# Side-chain replacements in a nanobody against an internalin-like protein

The starting design was a 126-residue nanobody aimed at an internalin-like protein from Treponema pedis, possibly a single domain of it. All structures and outcomes here were computed, and none has been tested experimentally.

Target sequence: MQGCTALTYLYCGNNQLASLNVQGFTALMYLYCNNNQLNSLNVQGLTALREVGCRNNKITSLNVQDCTALEWLSCYNNKLNEEAFILLFTDLPSRSSYAIKGTCYLYREADPTEGNCTDFTLSPALQAAFNNAKAKNWKMYKFIDSVGAEI

Starting nanobody: QVQLVESGGGPVEAGGSLRLSCAASGRTDDIFVIAWFRQAPGKEREFLSVLDWVTGTTSIADSVKGRFTMSRDPAKITVYLQMNGLKPEDTAVYYCAAHPGGSEDARIIQRLAKDWGQGTQVTVSS

In silico complex, binder last:
């Protein structure tokens, strides 16, 4: 593992990983772990992290707390329920000081393989968290087929 | 895995035009950014253009601005490079690349792209 703490990018997608521990990768800026079997992903405190791709996993818990540089997230086709999204939207960093908005890809519409919550008006708490995340200068996308649609 | 296949290259006279295609297949829902690069013999790979797949917006490198444009066809999951006013110095193998994140910076794309096509040869005669 020597040298891993200096790593600025990690691409480990398209594998059969059941777990991934990136704690201690304090220089990590780009993490792509798409298309695995992850049940959770914890990137808490990775303050250099700019982009996370974790789509197409089995994630029920996604922790981005204190990722103050985060600007891009793709988490569709997972198992994020209402509570998981409340936490995610709450934990997204504010980008209000930046001209360029952050970007999230949250779910695939009308896709039977999508396990994420697809209705952010489901409760007042979820709707408030979603709207607060957008107020922190984040654009939120769903997919309709292969094309993104802002929500 | 995303498979990328370039086509549309070939011989062309100086001043002529070509339209290159990059067709994507496989895990195409992993495509967020697609870029065109070229490599002339003995030269480093040169960035030409990038397209944000989600919005359709493009950026063109200064060296070919005004001559080259990039576009997409979402239905065919294909991007195009329209090349006009071709010059002998445009002779190269042209590659498309996809990467799984959102950055449109050429150096980051080149470092992070896992999926490259095999390339299509463009030969511009004087």
């Amino acid at each position: 593992m020597q040298g891993c703490t200096a790593l600025t990018y990690l691409y480990c997608g398209n594998n059969q990983l059941a777990s991934l521990n990136v704690q201690g990768f304090t220089a990590l800026m780009y993490l792509y772990c798409n298309n695995n079997q992850l049940n959770s992903l914890n990137v808490q405190g990775l303050t250099a992290l700019r982009e996370v791709g974790c789509r197409n996993n089995k994630i029920t818990s996604l922790n981005v707390q204190d990722c103050t540089a985060l600007e891009w997230l793709s988490c569709y086709n997972n198992k994020l329920n209402e509570e998981a999204f409340i936490l995610l939207f709450t934990d997204l960093p504010s980008r209000s000081s930046y001209a360029i908005k952050g970007t999230c890809y949250l779910y695939r519409e009308a896709d039977p393989t999508e396990g994420n919550c697809t209705d952010f008006t489901l409760s007042p708490a979820l709707q408030a968290a979603f709207n607060n995340a957008k107020a922190k200068n984040w654009k939120m996308y769903k997919f309709i087929d292969s094309v993104g649609a802002e929500i | 895995q995303v498979q990328l296949v370039e086509s549309g290259g070939g011989p062309v006279e100086a001043g002529g035009s070509l339209r290159l295609s990059c067709a994507a297949s496989g895990r195409t829902d992993d495509i967020f950014v697609i870029a065109w690069f070229r490599q002339a013999p003995g030269k480093e790979r040169e960035f030409l253009s990038v397209l944000d797949w989600v919005t359709g917006t493009t950026s063109i490198a200064d060296s070919v601005k005004g001559r080259f444009t990039m576009s997409r066809d979402p239905a065919k999951i294909t991007v195009y490079l329209q090349m006009n006013g071709l010059k002998p110095e445009d002779t190269a193998v042209y590659y498309c690349a996809a990467h799984p994140g959102g950055s449109e910076d050429a150096r980051i794309i080149q470092r992070l792209a896992k999926d490259w096509g095999q390339g299509t040869q463009v030969t511009v005669s004087s």

Residues are numbered sequentially along each chain, not by an antibody scheme. The nanobody lay across strands rich in aromatic residues. Its CDR1 loop met the target's Asn35, Arg55, Trp72 and Tyr76, while CDR2 rested on Tyr105, Tyr141, Phe143 and Gly148. CDR3 covered the target's Tyr9, Tyr11, Tyr30 and Tyr32 and hydrogen-bonded to Glu51 and Arg55. Each design was made by replacing binder residues in the running best, initially this nanobody.

1. Pro100Val altered a CDR3 residue that packed against the target's Tyr11 and Tyr32 and bonded through its backbone to Arg55. With this replacement, binding was predicted to be better, and the design became the running best. Valine kept those contacts, and the binder's His99 now leaned on target Tyr32, although binder Arg111 left Tyr9. A compact side chain without proline's ring may have let the loop settle against the tyrosines.

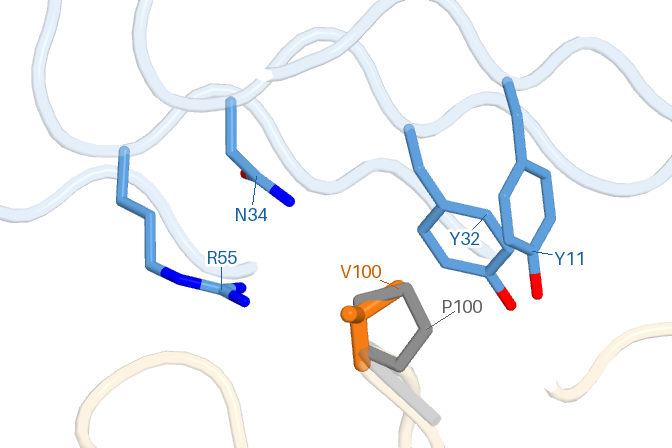
Pro100Val beside target Tyr11, Tyr32 and Arg55, with the old side chain gray, the new one orange and target residues blue. In every panel, a dashed line is a polar contact in that particular model; some don't hold up in repeat predictions, and the text doesn't count them.

2. Phe32Met and Val54Ala came together. In CDR1, Phe32 had touched the target's Arg55, Trp72, Tyr76, Tyr105 and Phe143; in CDR2, Val54 had touched Tyr105 and Phe143. The variant's predicted engagement intensified, and both replacements were kept. Methionine retained all but Tyr105. Alanine kept its packing and added a backbone-to-backbone hydrogen bond with target Gly148, while framework Pro74 reached target Val147. Less bulk perhaps allowed a closer approach, though neither replacement could be credited alone.

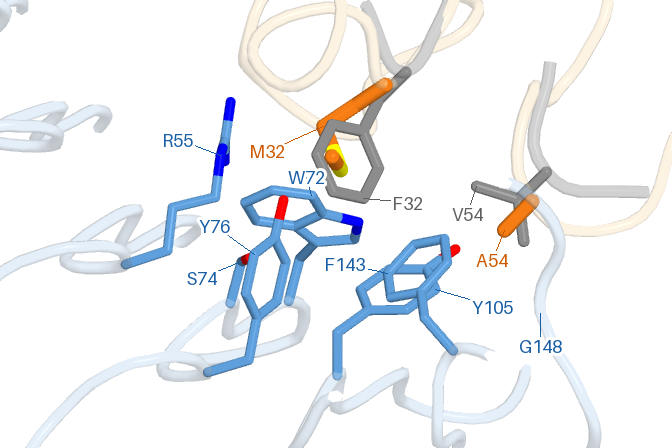
Phe32Met and Val54Ala among target Arg55, Trp72, Tyr76, Tyr105, Phe143 and Gly148.

3. Val100Leu and Ser103Gly changed the valine on target Tyr11 and Tyr32 and a CDR3 serine whose backbone bonded to target Glu51. Against the running best, the variant lost heavily on predicted affinity. Leucine still touched the tyrosines but lost the backbone bond to Arg55, and glycine made no lasting contact. A longer side chain, a floppier backbone or both may have unseated the loop.

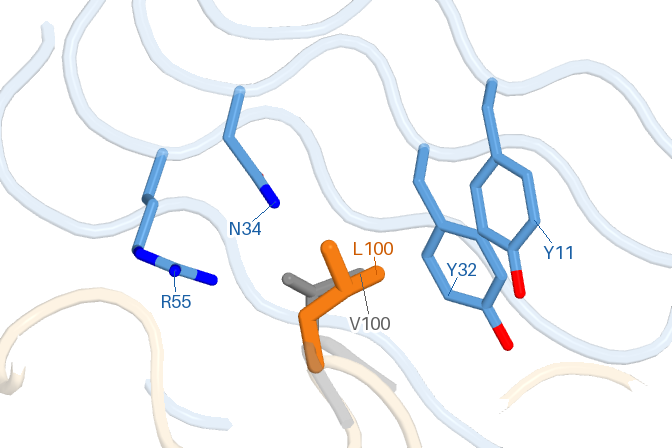
Val100Leu near target Tyr11, Tyr32, Asn34 and Arg55.

4. Arg111Gln replaced a CDR3 residue that only grazed the target's Thr8 and Tyr30. Adding it left predicted binding about the same, so the running best stood. Glutamine merely brushed target Tyr9, suggesting that the charge at this edge position contributed little.

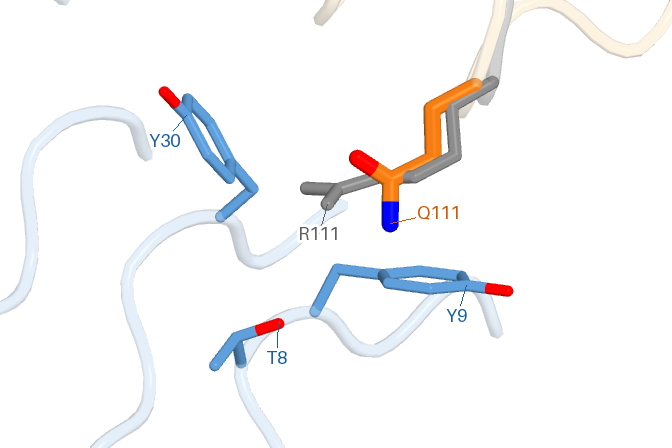
Arg111Gln near target Thr8, Tyr9 and Tyr30.

5. Val33Ile lengthened a CDR1 side chain with no persistent target contact. The computed outcome was essentially no change, and valine stayed. Isoleucine did not reach the target either, which probably explained the tie.

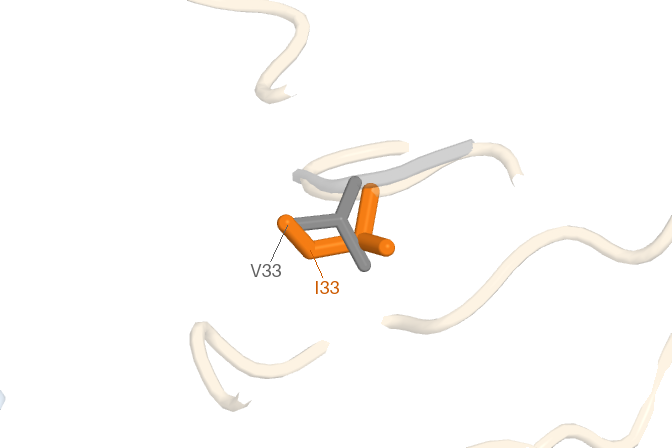
Val33Ile, with no target residue close enough to be drawn.

6. Met32Trp, Ile108Gln and Leu112Arg were combined. Met32 had nestled among target Arg55, Trp72, Tyr76 and Phe143; in CDR3, Ile108 had rested on Tyr30, and Leu112 on Tyr9 and Tyr30. Compared with the running best, the trio produced far looser predicted binding. No reliable pose emerged. Tryptophan may have crowded its site, and polar residues may have covered the tyrosines poorly, but these effects could not be separated.

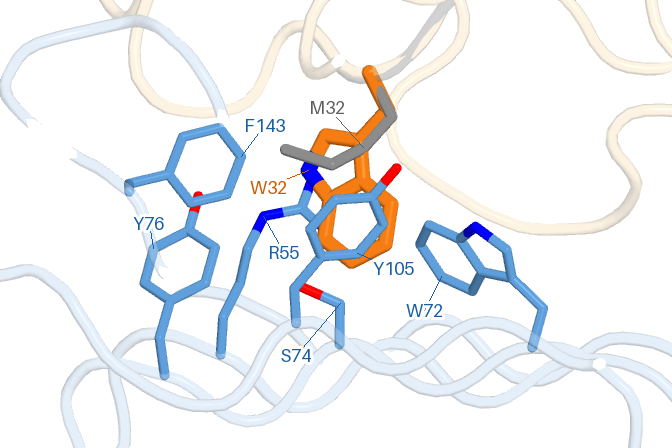
Met32Trp, overlaid on the earlier design's pose, near target Arg55, Trp72, Tyr76 and Phe143.

7. Asp30Ser, Ala54Trp and Ile108Val spanned all three loops. Asp30 had formed a salt bridge and backbone bond with target Arg55 and hydrogen bonds with Asn14 and Asn35. Ala54 had met Tyr105, Phe143 and Gly148, and Ile108 had covered Tyr30. With these replacements, binding was expected to be much poorer. The nanobody could not be placed with confidence. Removing Arg55's charged partner and putting a large ring at a close backbone contact were both plausible causes.

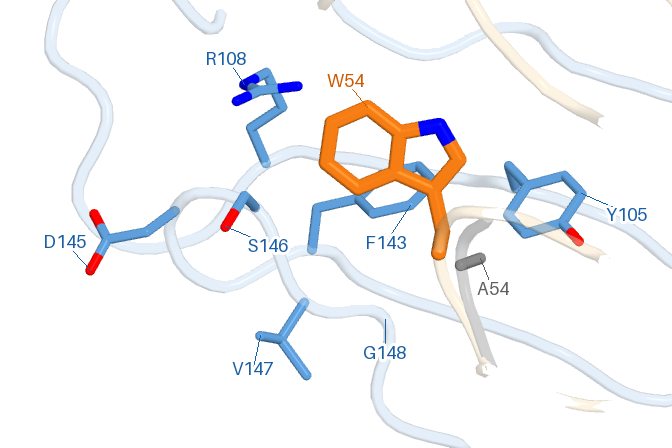
Ala54Trp near target Tyr105, Phe143, Val147 and Gly148.

8. Met32Ile was tried alone, at the methionine touching target Arg55, Trp72, Tyr76 and Phe143. The variant's modelled engagement faded sharply. Isoleucine touched only Trp72 and Tyr105, and the binder's Asp30 and Val100 lost their backbone bonds to Arg55. Branching right next to the backbone probably fitted this site badly, despite isoleucine's similar size.

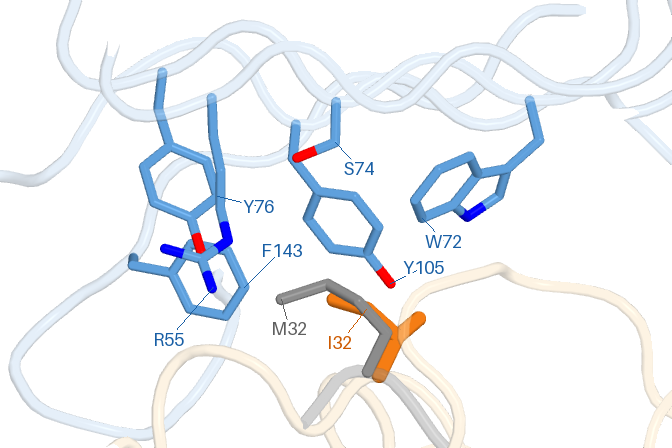
Met32Ile among target Arg55, Trp72, Tyr76, Tyr105 and Phe143.

9. Asp29Phe, Arg111Tyr and Lys114Val came next. Asp29 had hydrogen-bonded to target Asn56 and, through its backbone, Tyr76; Arg111 had skimmed Thr8 and Tyr30, and Lys114 had lain on Tyr11. Against the running best, the variant lost by a wide margin on predicted affinity. Phenylalanine kept only the backbone bond, tyrosine found no stable partner, and valine still touched Tyr11. Binder Gln1 and Arg27 also left target Asn14 and Asn35, so the added hydrophobicity apparently cost polar contacts without buying packing.

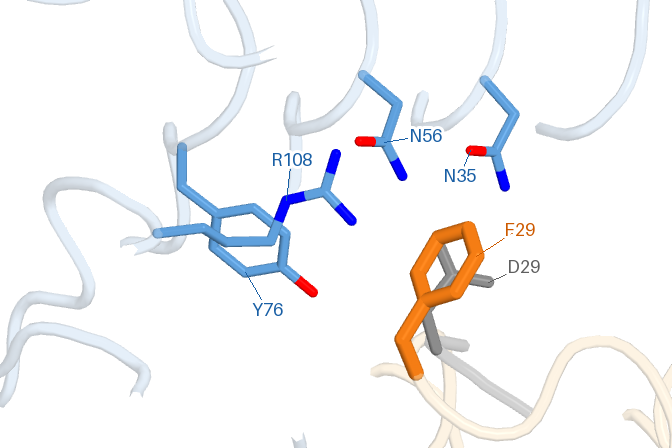
Asp29Phe near target Asn35, Asn56 and Tyr76.

10. Leu112Pro and Lys114Ile changed the CDR3 residues covering target Tyr9 and Tyr30, and Tyr11, respectively. Adding them made predicted binding much weaker. Proline retained only Tyr9, and isoleucine lost Tyr11. Proline may have distorted the loop, while isoleucine perhaps lacked lysine's reach.

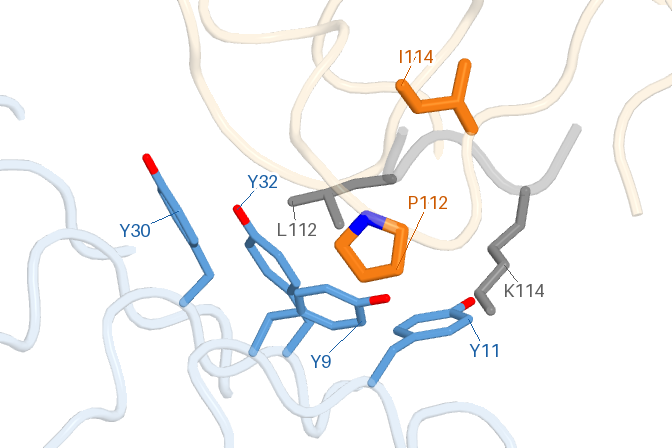
Leu112Pro and Lys114Ile beside target Tyr9, Tyr11 and Tyr30.

11. Gly102Arg added a side chain where the CDR3 backbone bonded to target Glu51. The computed outcome was a decline. Arginine kept that bond and reached target Trp72, but binder Asp29 lost its bond to Asn56, and binder Trp53 its bond to the Ser146 backbone. Accommodating the bulk may have disturbed the other loops.

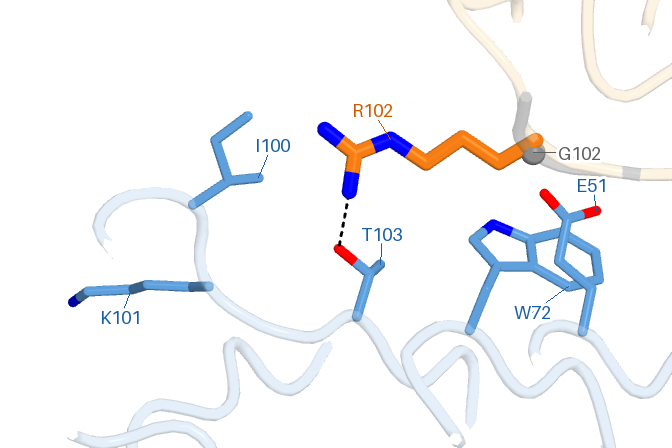
Gly102Arg near target Glu51 and Trp72.

12. Asp52Thr, Glu104Met and Arg111Gln removed three charges. Asp52, in CDR2, had only brushed target Tyr105, Glu104 had no regular partner, and Arg111 had grazed Thr8 and Tyr30. Compared with the running best, they produced tighter predicted binding, and all three were carried forward. The new residues touched the target just as little, so the contacts did not explain the gain. Since Arg111Gln alone had been neutral, removing one or both acidic groups may have mattered.

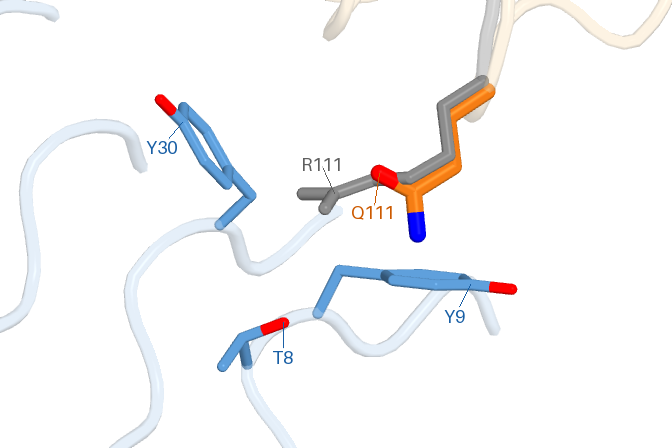
Arg111Gln near target Thr8, Tyr9 and Tyr30.

13. Met32Glu put a charge where methionine now touched target Arg55, Trp72 and Tyr76. With it, binding was predicted to be comparable, and methionine stayed. Glutamate formed a salt bridge with Arg55 and still packed on Trp72, perhaps offsetting lost contacts, including binder Asp30's bond to target Asn35. Like methionine, it does not branch next to the backbone.

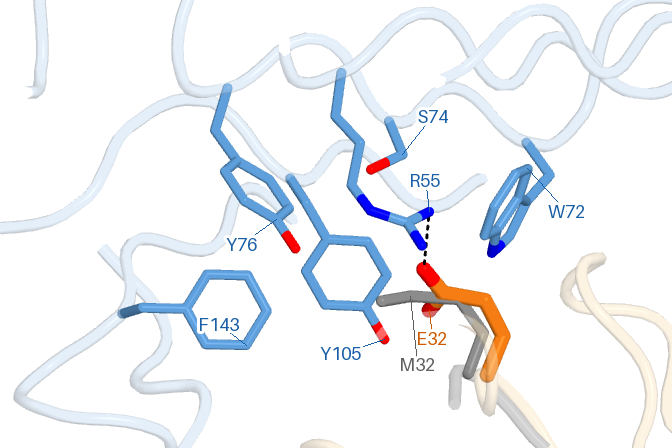
Met32Glu among target Arg55, Trp72 and Tyr76.

14. Gly102Phe and Ser103Arg enlarged the two residues whose backbones bonded to target Glu51. The variant's predicted engagement faded. Both bonds survived, phenylalanine reached target Trp72, Thr103 and Tyr105, and arginine paired with Glu71 while approaching the like-charged Arg50. However, binder Met32 lost Arg55 and Tyr76, suggesting that the new contacts displaced existing ones.

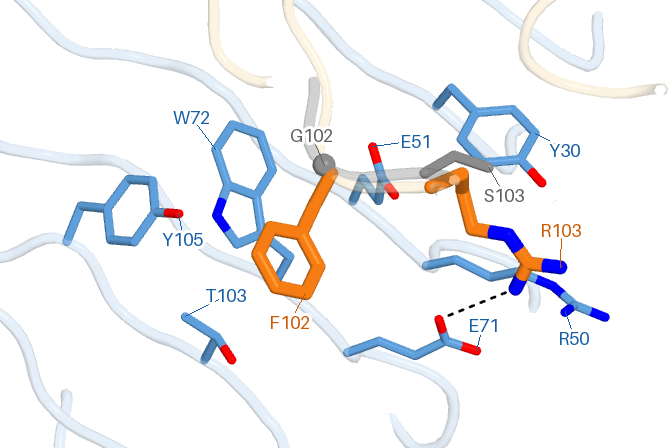
Gly102Phe and Ser103Arg near target Arg50, Glu51, Glu71, Trp72 and Tyr105.

15. Arg27Leu, His99Ala and Ile108Leu were made together. Arg27 had lightly touched target Asn14 and Asn35, His99 had packed against and hydrogen-bonded to Tyr32, and Ile108 had rested on Tyr30. Against the running best, the variant lost badly on predicted affinity. Of the new residues, only Leu108 held a contact, with Tyr30. The pose shifted, putting binder Ile31 on target Trp72 as Met32 left it. Losing the histidine's hold may have contributed, though it was not tested alone.

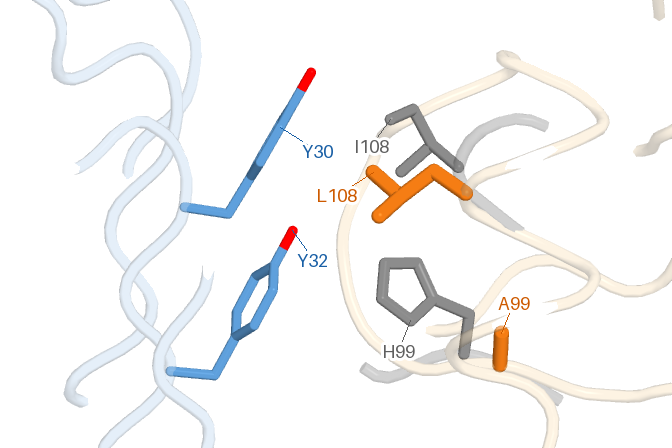
Ile108Leu and His99Ala beside target Tyr30 and Tyr32.

16. Ser103Arg was tried alone, at the serine bonded through its backbone to target Glu51. Adding it made predicted binding no different to speak of, and serine stayed. Arginine kept the bond, packed on target Tyr30 and Glu51 and paired with Glu71. Repulsion from Arg50 and lost contacts at binder positions 32, 99 and 100 may have cancelled these gains. The tie pointed to Gly102Phe as the likelier liability in design 14.

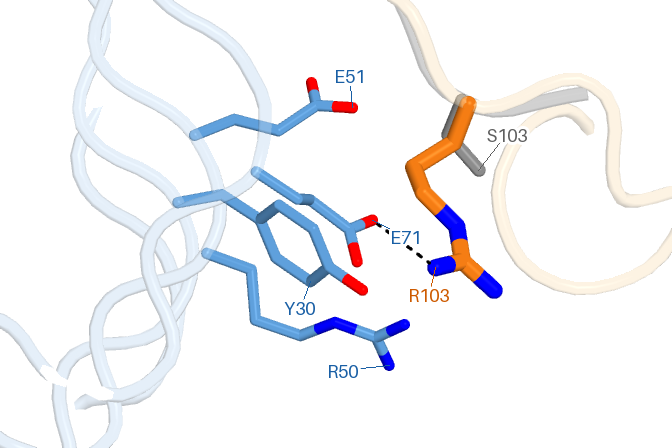
Ser103Arg among target Tyr30, Arg50, Glu51 and Glu71.

17. Arg27Leu, Val100Arg and Ser103Thr were combined. Arg27 had skimmed target Asn14 and Asn35, Val100 had met Tyr11, Tyr32 and Arg55, and Ser103 had bonded to Glu51. The computed outcome was a decline. Leucine made no lasting contact, threonine kept the backbone bond, and arginine retained only Tyr11. A long, positive side chain near target Arg55 was a plausible but unisolated cause.

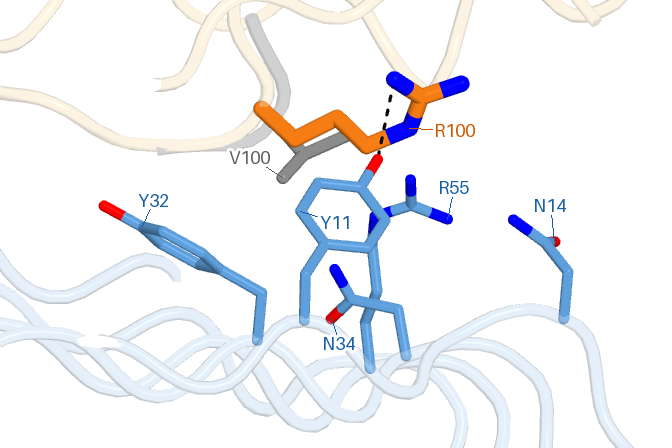
Val100Arg near target Tyr11, Tyr32 and Arg55.

The best overall was design 12, carrying Phe32Met, Asp52Thr, Val54Ala, Pro100Val, Glu104Met and Arg111Gln. Its interface was confidently modelled, and its predicted binding was far better than that of the starting nanobody.

Final nanobody: QVQLVESGGGPVEAGGSLRLSCAASGRTDDIMVIAWFRQAPGKEREFLSVLTWATGTTSIADSVKGRFTMSRDPAKITVYLQMNGLKPEDTAVYYCAAHVGGSMDARIIQQLAKDWGQGTQVTVSS

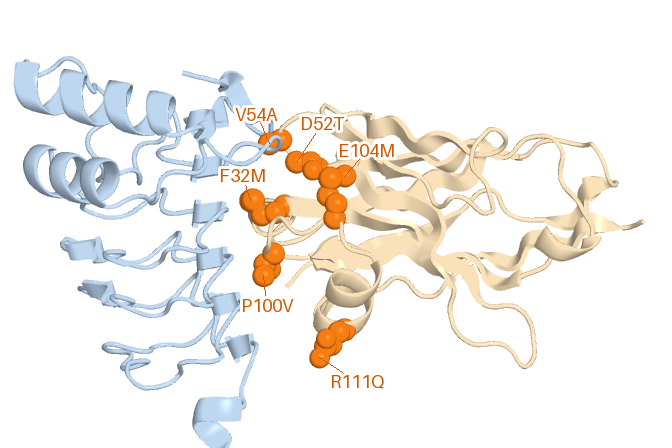
The final complex, with the target pale blue, the binder pale orange and side chains that differ from the start as orange spheres.

For this target, the predictions favored close fit over added bulk. Around the target's Arg55 and Trp72, they favored acidic Asp30 and a flexible methionine at binder position 32, where glutamate served about equally well. A small Ala54 suited the backbone contact with target Gly148. The target's Tyr9, Tyr11, Tyr30 and Tyr32 were best covered by the binder's His99, compact Val100, aliphatic Ile108 and Leu112, and long Lys114. Glycine at 102 suited the backbone approach to target Glu51, while 103 tolerated serine or arginine. Uncharged residues at 52 and 104 were favored as part of a combination.

The clearest things the predictions argued against were isoleucine at 32 and bulk at 102. With less certainty, because they came only in groups, they also disfavored large residues at 54 and 100, loss of Asp29, Asp30 or His99, and polar or proline replacements for the aliphatic residues covering the tyrosines.